This case concerns a ferritin-like domain-containing protein from a Marinimicrobia bacterium, and a nanobody docked against it. Residues are numbered sequentially along each chain.

Target: MSNTNAPTVYTAADATGDYRDMLLRLMTRQLYAETATAEVFGRSIGVAPTWREKHLAAEFALEEAQHSQILCNLLTDLGEDPENLIANRPPAASFWSVDLDN

Starting nanobody: QVQLVESGGGLVQAGGSLRLSCGASGTYVFLNGMGWYRQASGKQRELVASINPLSDTNYADSVKGRFTISRDNAKNTVYLQMNSLKPEDTAVYYCKALSRRSGLGVAYWGQGTQVTVSS

Co-folded model of the target and the binder:
């Protein structure tokens, strides 16, 4: 039974119920996107035309991986298992869909 | 600042060929989803062809076998080779770049180039 009427600025750790489920879905989608982008940028090193572009692709892959780690830590604080979430992620290519409208 | 500049449009007779180019600045085409869209007068803009950083490609059914998207990463340019052109290919063709850095979906568009196919 919830009777709270106070609008409070919540941290992620304070989230409950439907609001918590929404946050977890959004954060999981973000984790999927950033881990997939890290993988795609890593694979892009092989197609980059010069060493400078290979270096850029590697730098951006690291940046995305670092963002992914932040999300892993936040999801762990919310009681999720980021390794399991990532293991069940759709393939990276589906996040870089050729349908460009997503 | 990201800019996409299309070129190569024009008037061509049915059965002819054109190659469209999309030169990018402010971003790297090999790190983006890149695509060609077209908009005929009075119709909605539609995806024609696309290529992602893994070099996977997709084509609208109406252009398969006739159009080819390609990318020259050294020139930071995307191409659309259009063969066996038909009057129904007449449209303004637009280049699109889609960045997914930091899990975002940020789209950039060129101003378009007119292709007119006469019968």
């Amino acid at each position: 039974m919830s009777n709270t009427n106070a609008p409070t600025v919540y941290t992620a750790a304070d989230a409950t119920g439907d609001y918590r489920d929404m946050l977890l879905r959004l954060m999981t989608r973000q984790l999927y996107a950033e881990t997939a982008t890290a993988e795609v940028f890593g694979r892009s090193i092989g197609v980059a035309p010069t060493w400078r572009e290979k270096h850029l692709a590697a730098e951006f892959a690291l940046e995305e991986a670092q963002h992914s780690q932040i999300l892993c830590n936040l999801l762990t604080d919310l009681g999720e298992d980021p390794e399991n979430l990532i293991a069940n992620r759709p393939p990276a290519a589906s996040f870089w869909s050729v349908d460009l409208d997503n | 600042q990201v800019q996409l500049v299309e070129s190569g449009g024009g008037l061509v007779q049915a059965g002819g060929s054109l190659r469209l180019s999309c030169g990018a600045s402010g971003t790297y085409v090999f790190l983006n989803g890149m695509g060609w869209y077209r908009q005929a007068s009075g119709k909605q803009r539609e995806l024609v062809a696309s290529i992602n950083p893994l070099s996977d490609t997709n084509y609208a059914d109406s252009v398969k076998g006739r159009f080819t998207i390609s990318r020259d990463n050294a020139k930071n340019t995307v191409y659309l080779q259009m063969n066996s052109l038909k009057p129904e290919d007449t449209a303004v063709y637009y280049c699109k770049a889609l960045s997914r850095r930091s899990g975002l979906g940020v789209a950039y568009w060129g101003q378009g180039t007119q292709v007119t196919v006469s019968s």

Every structure and every effect on binding described here was computed, not measured, and is best read as a reasonable guess.

The first variant carried Y28E + S102Y. In the starting design, which served as the template, Tyr28 in CDR1 lay against the target's Leu56, and Ser102 in CDR3 hydrogen-bonded through its own backbone to the target's Gln30 and Glu64. Against the template, Y28E + S102Y was predicted to leave the nanobody a better binder. Glu28 kept Leu56 and formed a salt bridge with the target's Arg52, while Tyr102 kept both backbone bonds and added a hydrogen bond to Glu63. The new polar partners probably helped, though the two mutations were not separated. Both were carried forward.

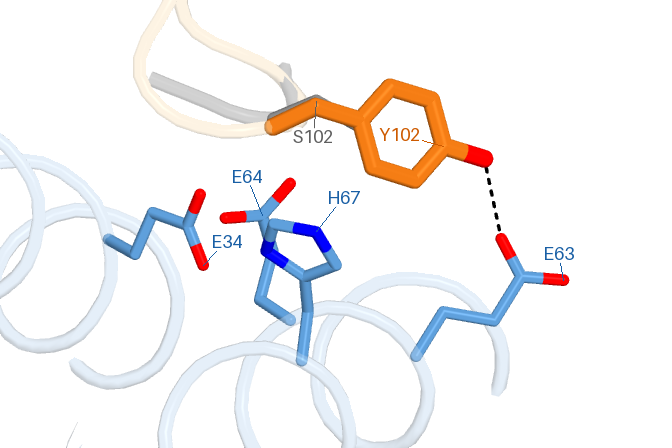
Close-up of S102Y, with the old side chain in gray, the new one in orange and the target's Glu34, Glu63, Glu64 and His67 in blue. These views use one predicted model apiece and draw its polar contacts as dashes; the text follows the consensus of the predictions, so the two can differ.

Next came N32R + G35F + Y102F. In CDR1, Asn32 only grazed the target's Trp96 and Gly35 only grazed Leu100; Tyr102 had the contacts just described. Binding to the target under N32R + G35F + Y102F was predicted to be severely impaired. Arg32 still grazed Trp96, and Phe35 came lightly against Trp96 and Ser97. Phe102 kept the backbone bonds and lay against Glu63, Glu64 and His67, but it lost the hydrogen bond to Glu63, which a phenylalanine side chain cannot make. That loss may have contributed. The template stayed as it was.

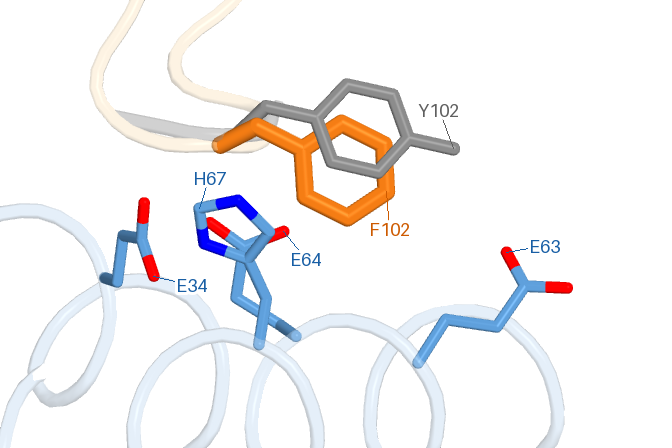
Close-up of Y102F beside the target's Glu34, Glu63, Glu64 and His67.

The next variant combined M34V + P53W + G103Y. Met34 in CDR1 made slight contact with Leu100, Pro53 in CDR2 packed against Val40 and Trp96, and Gly103 in CDR3 sat close to Gln30, Ala33, Glu34 and Glu64. M34V + P53W + G103Y probably impaired binding, and the predicted loss was large. The model offered no trustworthy placement for this variant, so its contacts cannot be described. Tyrosine's bulk in place of glycine, so near the target, is one possible cause. The template was kept.

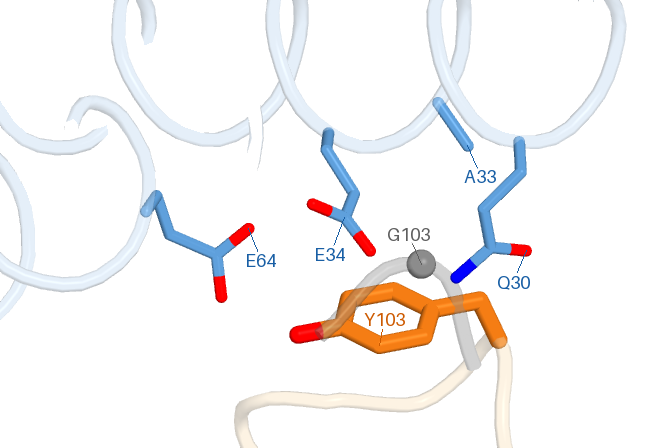
Close-up of G103Y, laid onto the earlier design's pose, with the target's Gln30, Ala33, Glu34 and Glu64.

M34T + R100L + Y102S followed. Arg100 in CDR3 hydrogen-bonded through its backbone to Thr37 and through its side chain to the backbones of Phe95 and Asn102, and it also packed against Phe95 and Trp96. In comparison to the template, the nanobody carrying M34T + R100L + Y102S showed a large predicted loss of affinity for the target. Thr34 found no lasting partner, Leu100 touched only Phe41, and Ser102 kept just the backbone bond to Glu64. The shrunken set of contacts at 100 and 102 fits the result, without dividing the blame. The template was unchanged.

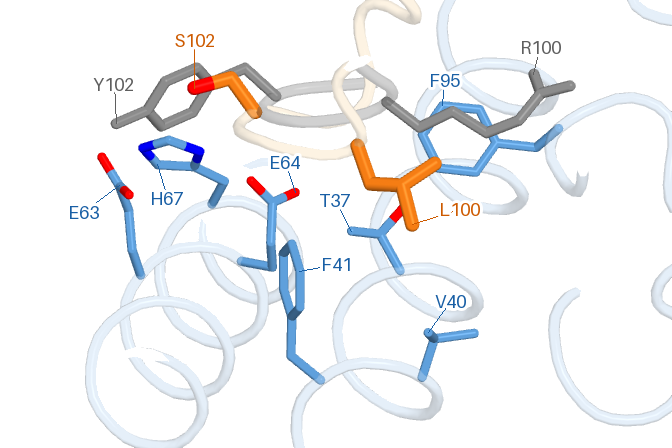
Close-up of R100L and Y102S, with the target's Thr37, Val40, Phe41, Glu63, Glu64, His67 and Phe95.

In S50L + Y102K, the first mutation replaced a CDR2 serine that hydrogen-bonded to the backbone of Val98 and packed against Leu100. Relative to the template, binding with S50L + Y102K was predicted to deteriorate. Leu50 merely brushed Trp96 and Val98. Lys102 packed against Glu63 and kept the backbone bond to Glu64, but not the one to Gln30. Leucine cannot replace serine's side-chain hydrogen bond, a likely part of the cost. The template stood.

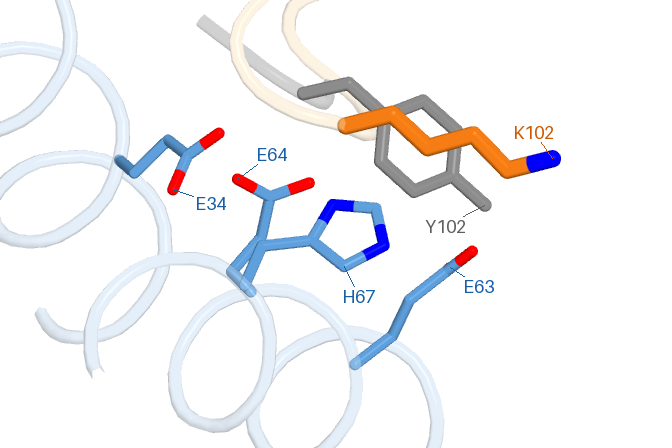
Close-up of Y102K beside the target's Glu34, Glu63, Glu64 and His67.

F30Y + N32F changed two CDR1 neighbors. Phe30 packed against the target's Glu53 and Leu56; Asn32 still only grazed Trp96. Against the template, F30Y + N32F was predicted to leave the nanobody a poorer binder. Tyr30 moved onto Ser44, Ala48 and Glu53, giving up Leu56, and Phe32 did no more than Asn32 had. A more polar ring may suit the greasy Leu56 less well. Neither mutation was kept.

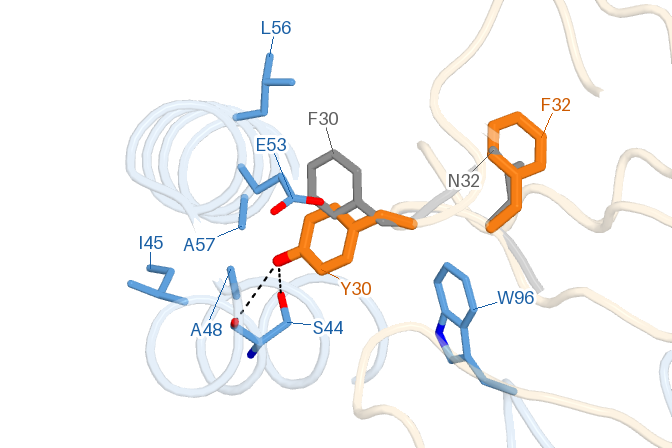
Close-up of F30Y and N32F, with the target's Ser44, Ile45, Ala48, Glu53, Leu56, Ala57 and Trp96.

The next variant was N58Y + R100V + L104R. Asn58 in CDR2 packed against Val98, Arg100 had its bonds and its packing on Phe95 and Trp96, and Leu104 in CDR3 had no steady partner. Binding to the target under N58Y + R100V + L104R was predicted to be improved. Tyr58 still packed against Val98, Val100 gave up the hydrogen bonds but held Phe95 and Trp96, and Arg104 touched nothing steadily. Nearby, Arg101 gained a salt bridge with Glu64. A small hydrophobic side chain plausibly suits the two aromatic residues. All three mutations entered the template.

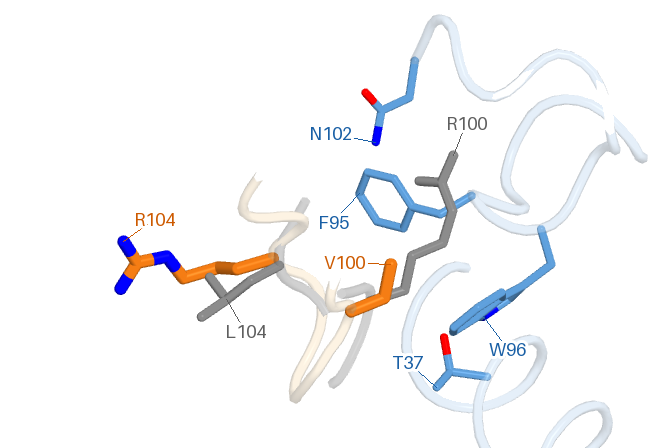
Close-up of R100V and L104R, with the target's Thr37, Phe95, Trp96 and Asn102.

E28D + R101N + Y102L came next. Glu28 bridged to Arg52 and touched Leu56; Arg101 in CDR3 packed against Phe41 and Phe60 and formed salt bridges with Glu63 and Glu64; Tyr102 now packed against Glu63, Glu64 and His67 besides its backbone bonds. E28D + R101N + Y102L probably impaired binding, with a large predicted loss. Asp28 kept the salt bridge but not Leu56, Asn101 only skimmed the two glutamates, and Leu102 kept its backbone bonds and most of its packing. Losing a positive charge opposite two acids is a likely contributor. The template did not change.

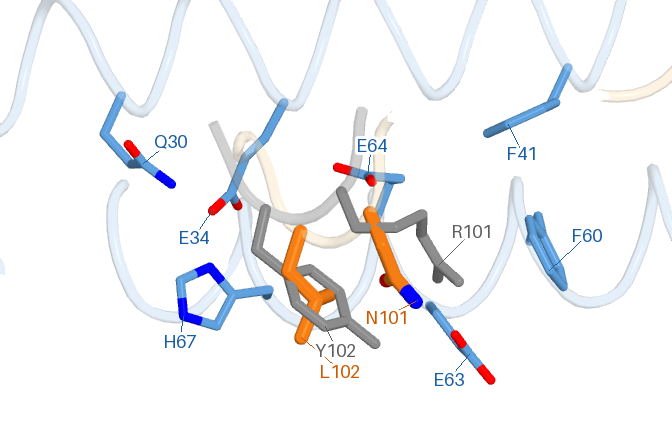
Close-up of Y102L and R101N, with the target's Gln30, Glu34, Phe41, Phe60, Glu63, Glu64 and His67.

In E28F + G33D + G103A, Gly33 of CDR1 had made only slight contact with Trp96 and Leu100, and Gly103 with Gln30, Ala33 and Glu34. In comparison to the template, the nanobody carrying E28F + G33D + G103A showed a large predicted loss of affinity for the target. Phe28 packed against Leu56 and Phe60, Asp33 grazed Trp96, and Ala103 pressed on Gln30. The nanobody also settled differently, and Ser50 lost Leu100. Phenylalanine gave up the salt bridge to Arg52, one possible cost among several. The template remained.

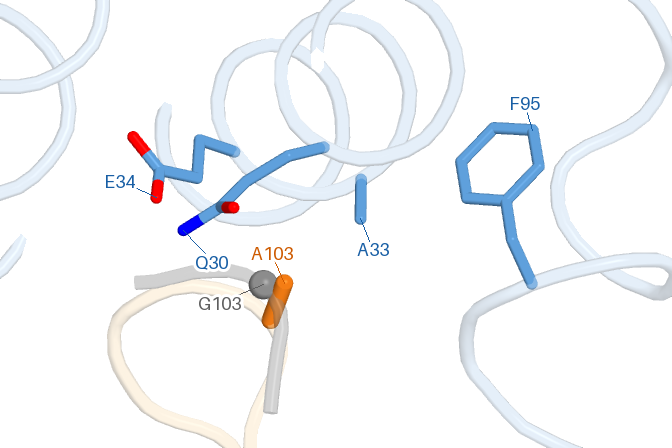
Close-up of G103A beside the target's Gln30, Ala33, Glu34 and Phe95.

E28M + F30H + Y58E altered CDR1 twice and CDR2 once, at positions touching Arg52 and Leu56, Glu53 and Leu56, and Val98 respectively. Relative to the template, binding with E28M + F30H + Y58E was predicted to deteriorate sharply. Met28 packed against Glu53 and Leu56, His30 against Ala48, Pro49 and Glu53, and Glu58 hydrogen-bonded to Ser97. The pose moved again, and Asn52 lost its bond to the backbone of Trp96. Uncharged Met28 could not bridge to Arg52, which may have mattered. The template was retained.

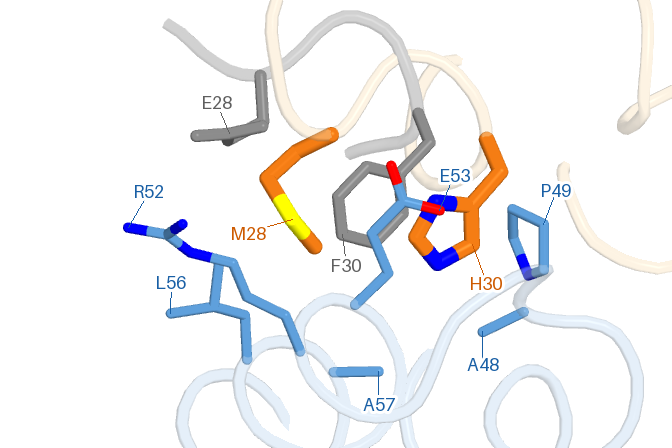
Close-up of F30H and E28M, with the target's Ala48, Pro49, Arg52, Glu53, Leu56 and Ala57.

N32S + Y102S replaced the CDR1 residue grazing Trp96 and the CDR3 tyrosine lying along Glu63, Glu64 and His67. Against the template, N32S + Y102S was predicted to leave the nanobody a poorer binder. Ser32 grazed Trp96 as before. Ser102 kept the backbone bonds to Gln30 and Glu64 and hydrogen-bonded to His67, but the packing was gone. Serine is probably too small to cover this patch. The template held.

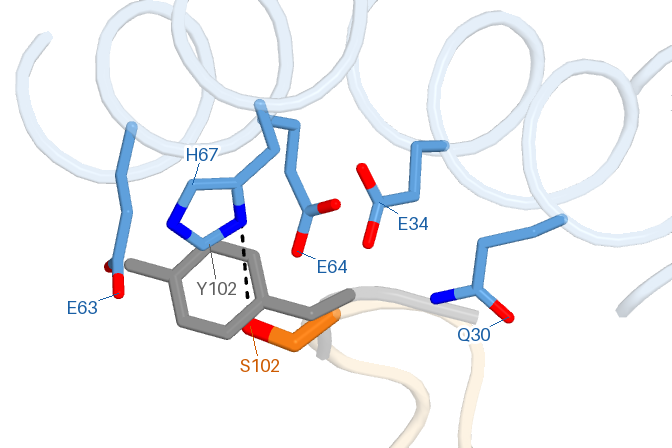
Close-up of Y102S beside the target's Gln30, Glu34, Glu63, Glu64 and His67.

F30E + L54S + Y102D touched three contact positions: Phe30 on Glu53 and Leu56, Leu54 in CDR2 on Arg43 and Ser44, and Tyr102 as before. Binding to the target under F30E + L54S + Y102D was predicted to be severely impaired. No reliable placement emerged, so new contacts cannot be given. New acids facing the target's Glu53, Glu63 and Glu64 would be expected to repel. The template was left alone.

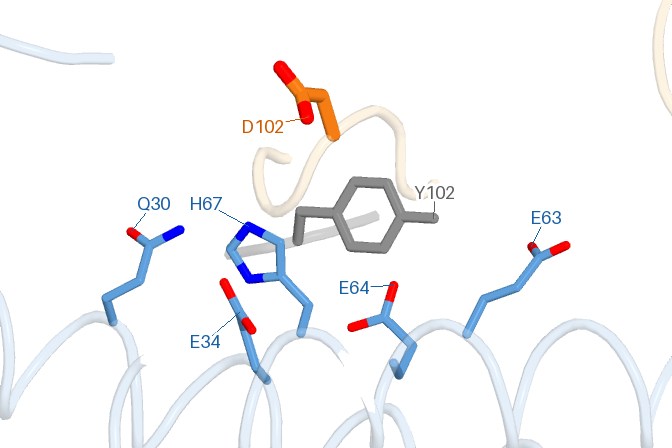
Close-up of Y102D, laid onto the earlier design's pose, with the target's Gln30, Glu34, Glu63, Glu64 and His67.

G33D + L98G + V100L began from Gly33's faint contacts, Leu98 in CDR3 packed against Leu100, and Val100 packed against Phe95 and Trp96. G33D + L98G + V100L probably impaired binding, according to the prediction. Asp33 just grazed Leu100, and Gly98 had no steady partner. Leu100 packed against Thr37, Phe41 and Trp96, with a backbone bond to Thr37, but left Phe95. Glycine has no side chain to pack, a likely part of the loss. The template stayed.

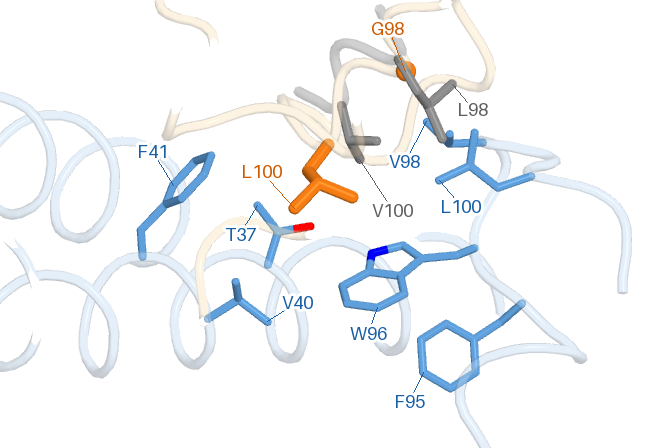
Close-up of V100L and L98G, with the target's Thr37, Val40, Phe41, Phe95, Trp96, Val98 and Leu100.

G35P + Y58H altered Gly35, which grazed Leu100, and Tyr58, which packed against Val98. In comparison to the template, the nanobody carrying G35P + Y58H showed a large predicted loss of affinity for the target. Its placement was too uncertain to read contacts from. Proline's rigidity may have disturbed CDR1, but nothing here tests that. Neither mutation was adopted.

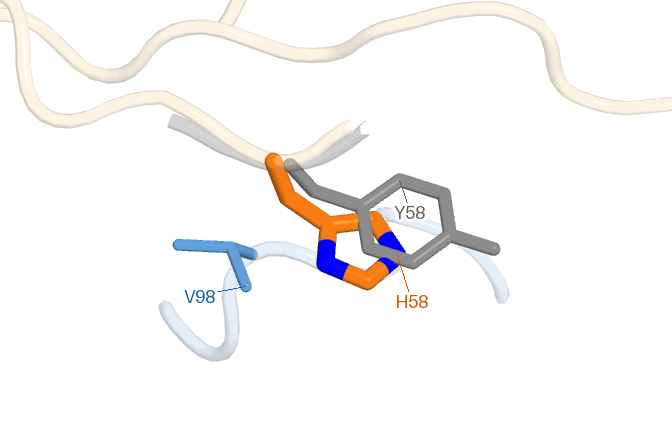
Close-up of Y58H, laid onto the earlier design's pose, with the target's Val98.

L31R + L54P replaced Leu31 of CDR1, packed against Phe41, Ala57 and Phe60, and Leu54, packed against Arg43 and Ser44. Relative to the template, binding with L31R + L54P was predicted to deteriorate sharply. Arg31 kept the two phenylalanines and bridged to Glu63; Pro54 kept both its contacts. These contacts do not explain so large a loss, though Arg31 may have repelled the nanobody's own Arg101, which also bridges to Glu63. The template was unchanged.

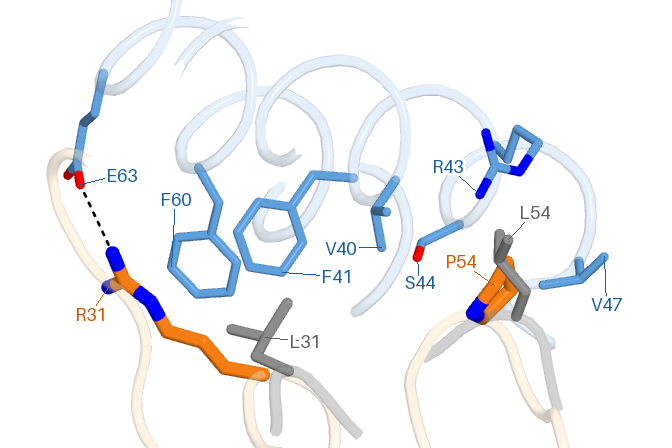
Close-up of L31R and L54P, with the target's Val40, Phe41, Arg43, Ser44, Val47, Phe60 and Glu63.

G33E + Y58N + A107D took in Gly33, Tyr58 on Val98, and Ala107 in CDR3, which had no steady contact. Against the template, G33E + Y58N + A107D was predicted to leave the nanobody a better binder. Glu33 packed against Trp96 and Ser97 and hydrogen-bonded to Ser97's side chain and backbone. Asn58 only grazed Ser97, and Asp107 touched nothing steadily. Glu33's reach to a polar partner is the likeliest contribution, though it was not isolated. All three mutations were carried forward.

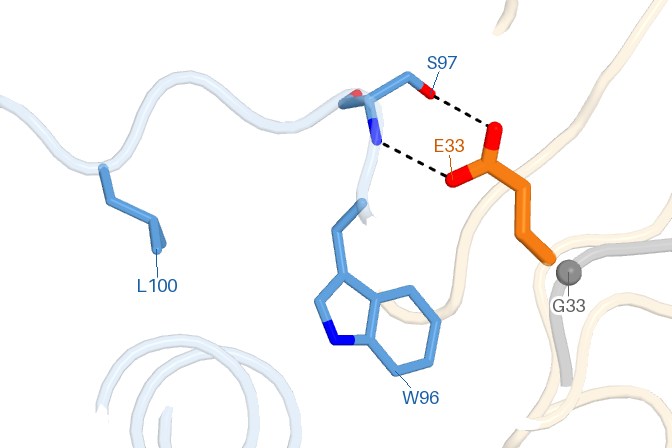
Close-up of G33E beside the target's Trp96, Ser97 and Leu100.

E33S + L98F + G105L started from Glu33's new contacts, Leu98 now packed against Phe95, and Gly105 in CDR3 grazing Phe95. Binding to the target under E33S + L98F + G105L was predicted to be impaired. Ser33 hydrogen-bonded to the backbone of Trp96 but lost Ser97. Phe98 spread over Trp96, Ser97, Val98 and Leu100, and Leu105 grazed Leu100. The wider packing evidently did not compensate; the shorter side chain at 33 may be why. The template was kept.

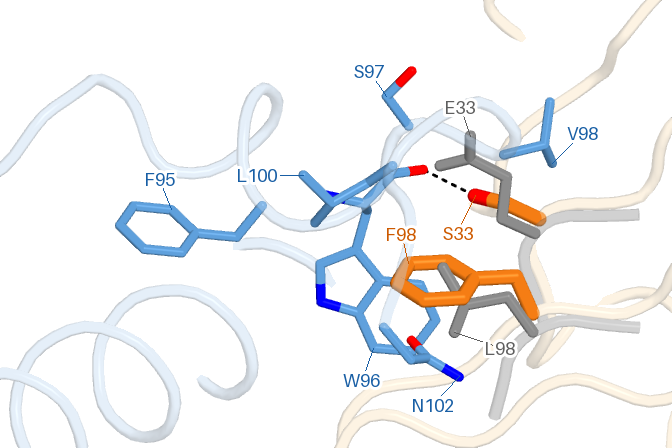
Close-up of L98F and E33S, with the target's Phe95, Trp96, Ser97, Val98, Leu100 and Asn102.

The overall best was therefore the template formed by G33E + Y58N + A107D, predicted to bind far better than the starting design. It differs from the start by Y28E, G33E, R100V, S102Y, L104R and A107D; position 58 had returned to asparagine.

Final nanobody: QVQLVESGGGLVQAGGSLRLSCGASGTEVFLNEMGWYRQASGKQRELVASINPLSDTNYADSVKGRFTISRDNAKNTVYLQMNSLKPEDTAVYYCKALSVRYGRGVDYWGQGTQVTVSS

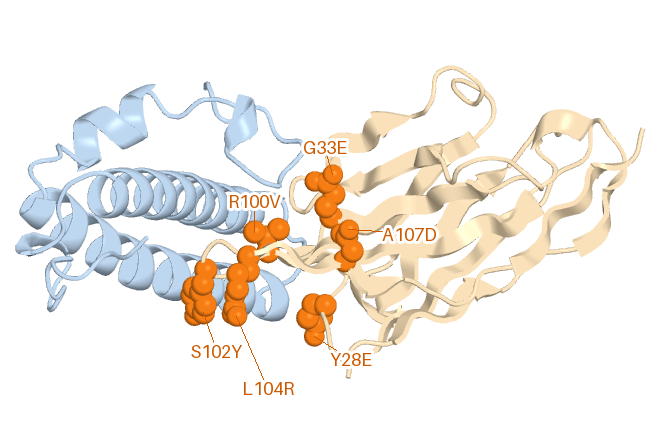
The whole final complex, with the target in pale blue, the nanobody in pale orange and the side chains that differ from the start as orange spheres.

For this target, the predictions favor a nanobody that joins a greasy core to well-placed polar groups. Leu31 and Phe30 supply hydrophobic packing on Phe41, Ala57, Phe60 and Leu56, and the replacements tried there all accompanied losses. Arg101 suits the acidic pair Glu63 and Glu64. Beside it, position 102 favors tyrosine, which combines a ring with a hydroxyl; Phe, Ser, Lys, Leu and Asp all appeared in poorer variants. Position 100 favors compact valine against Phe95 and Trp96, over arginine or leucine. Position 33 favors glutamate, which reaches Ser97 where aspartate and serine did not. Position 28 also favors glutamate, although its salt bridge to Arg52 is absent from the final model, where only the contact with Leu56 remains.

The predictions advise against bulk or proline at Gly35, changes at Gly103, and added acids facing Glu53, Glu63 and Glu64. Leu54, Pro53 and Ser50 are best left alone. Position 58 accepted both asparagine and tyrosine, while positions 104 and 107 made no steady contact, so their value remains unclear. Since mutations were always tested in combination, each of these preferences is a lead to be tested singly, not a settled rule.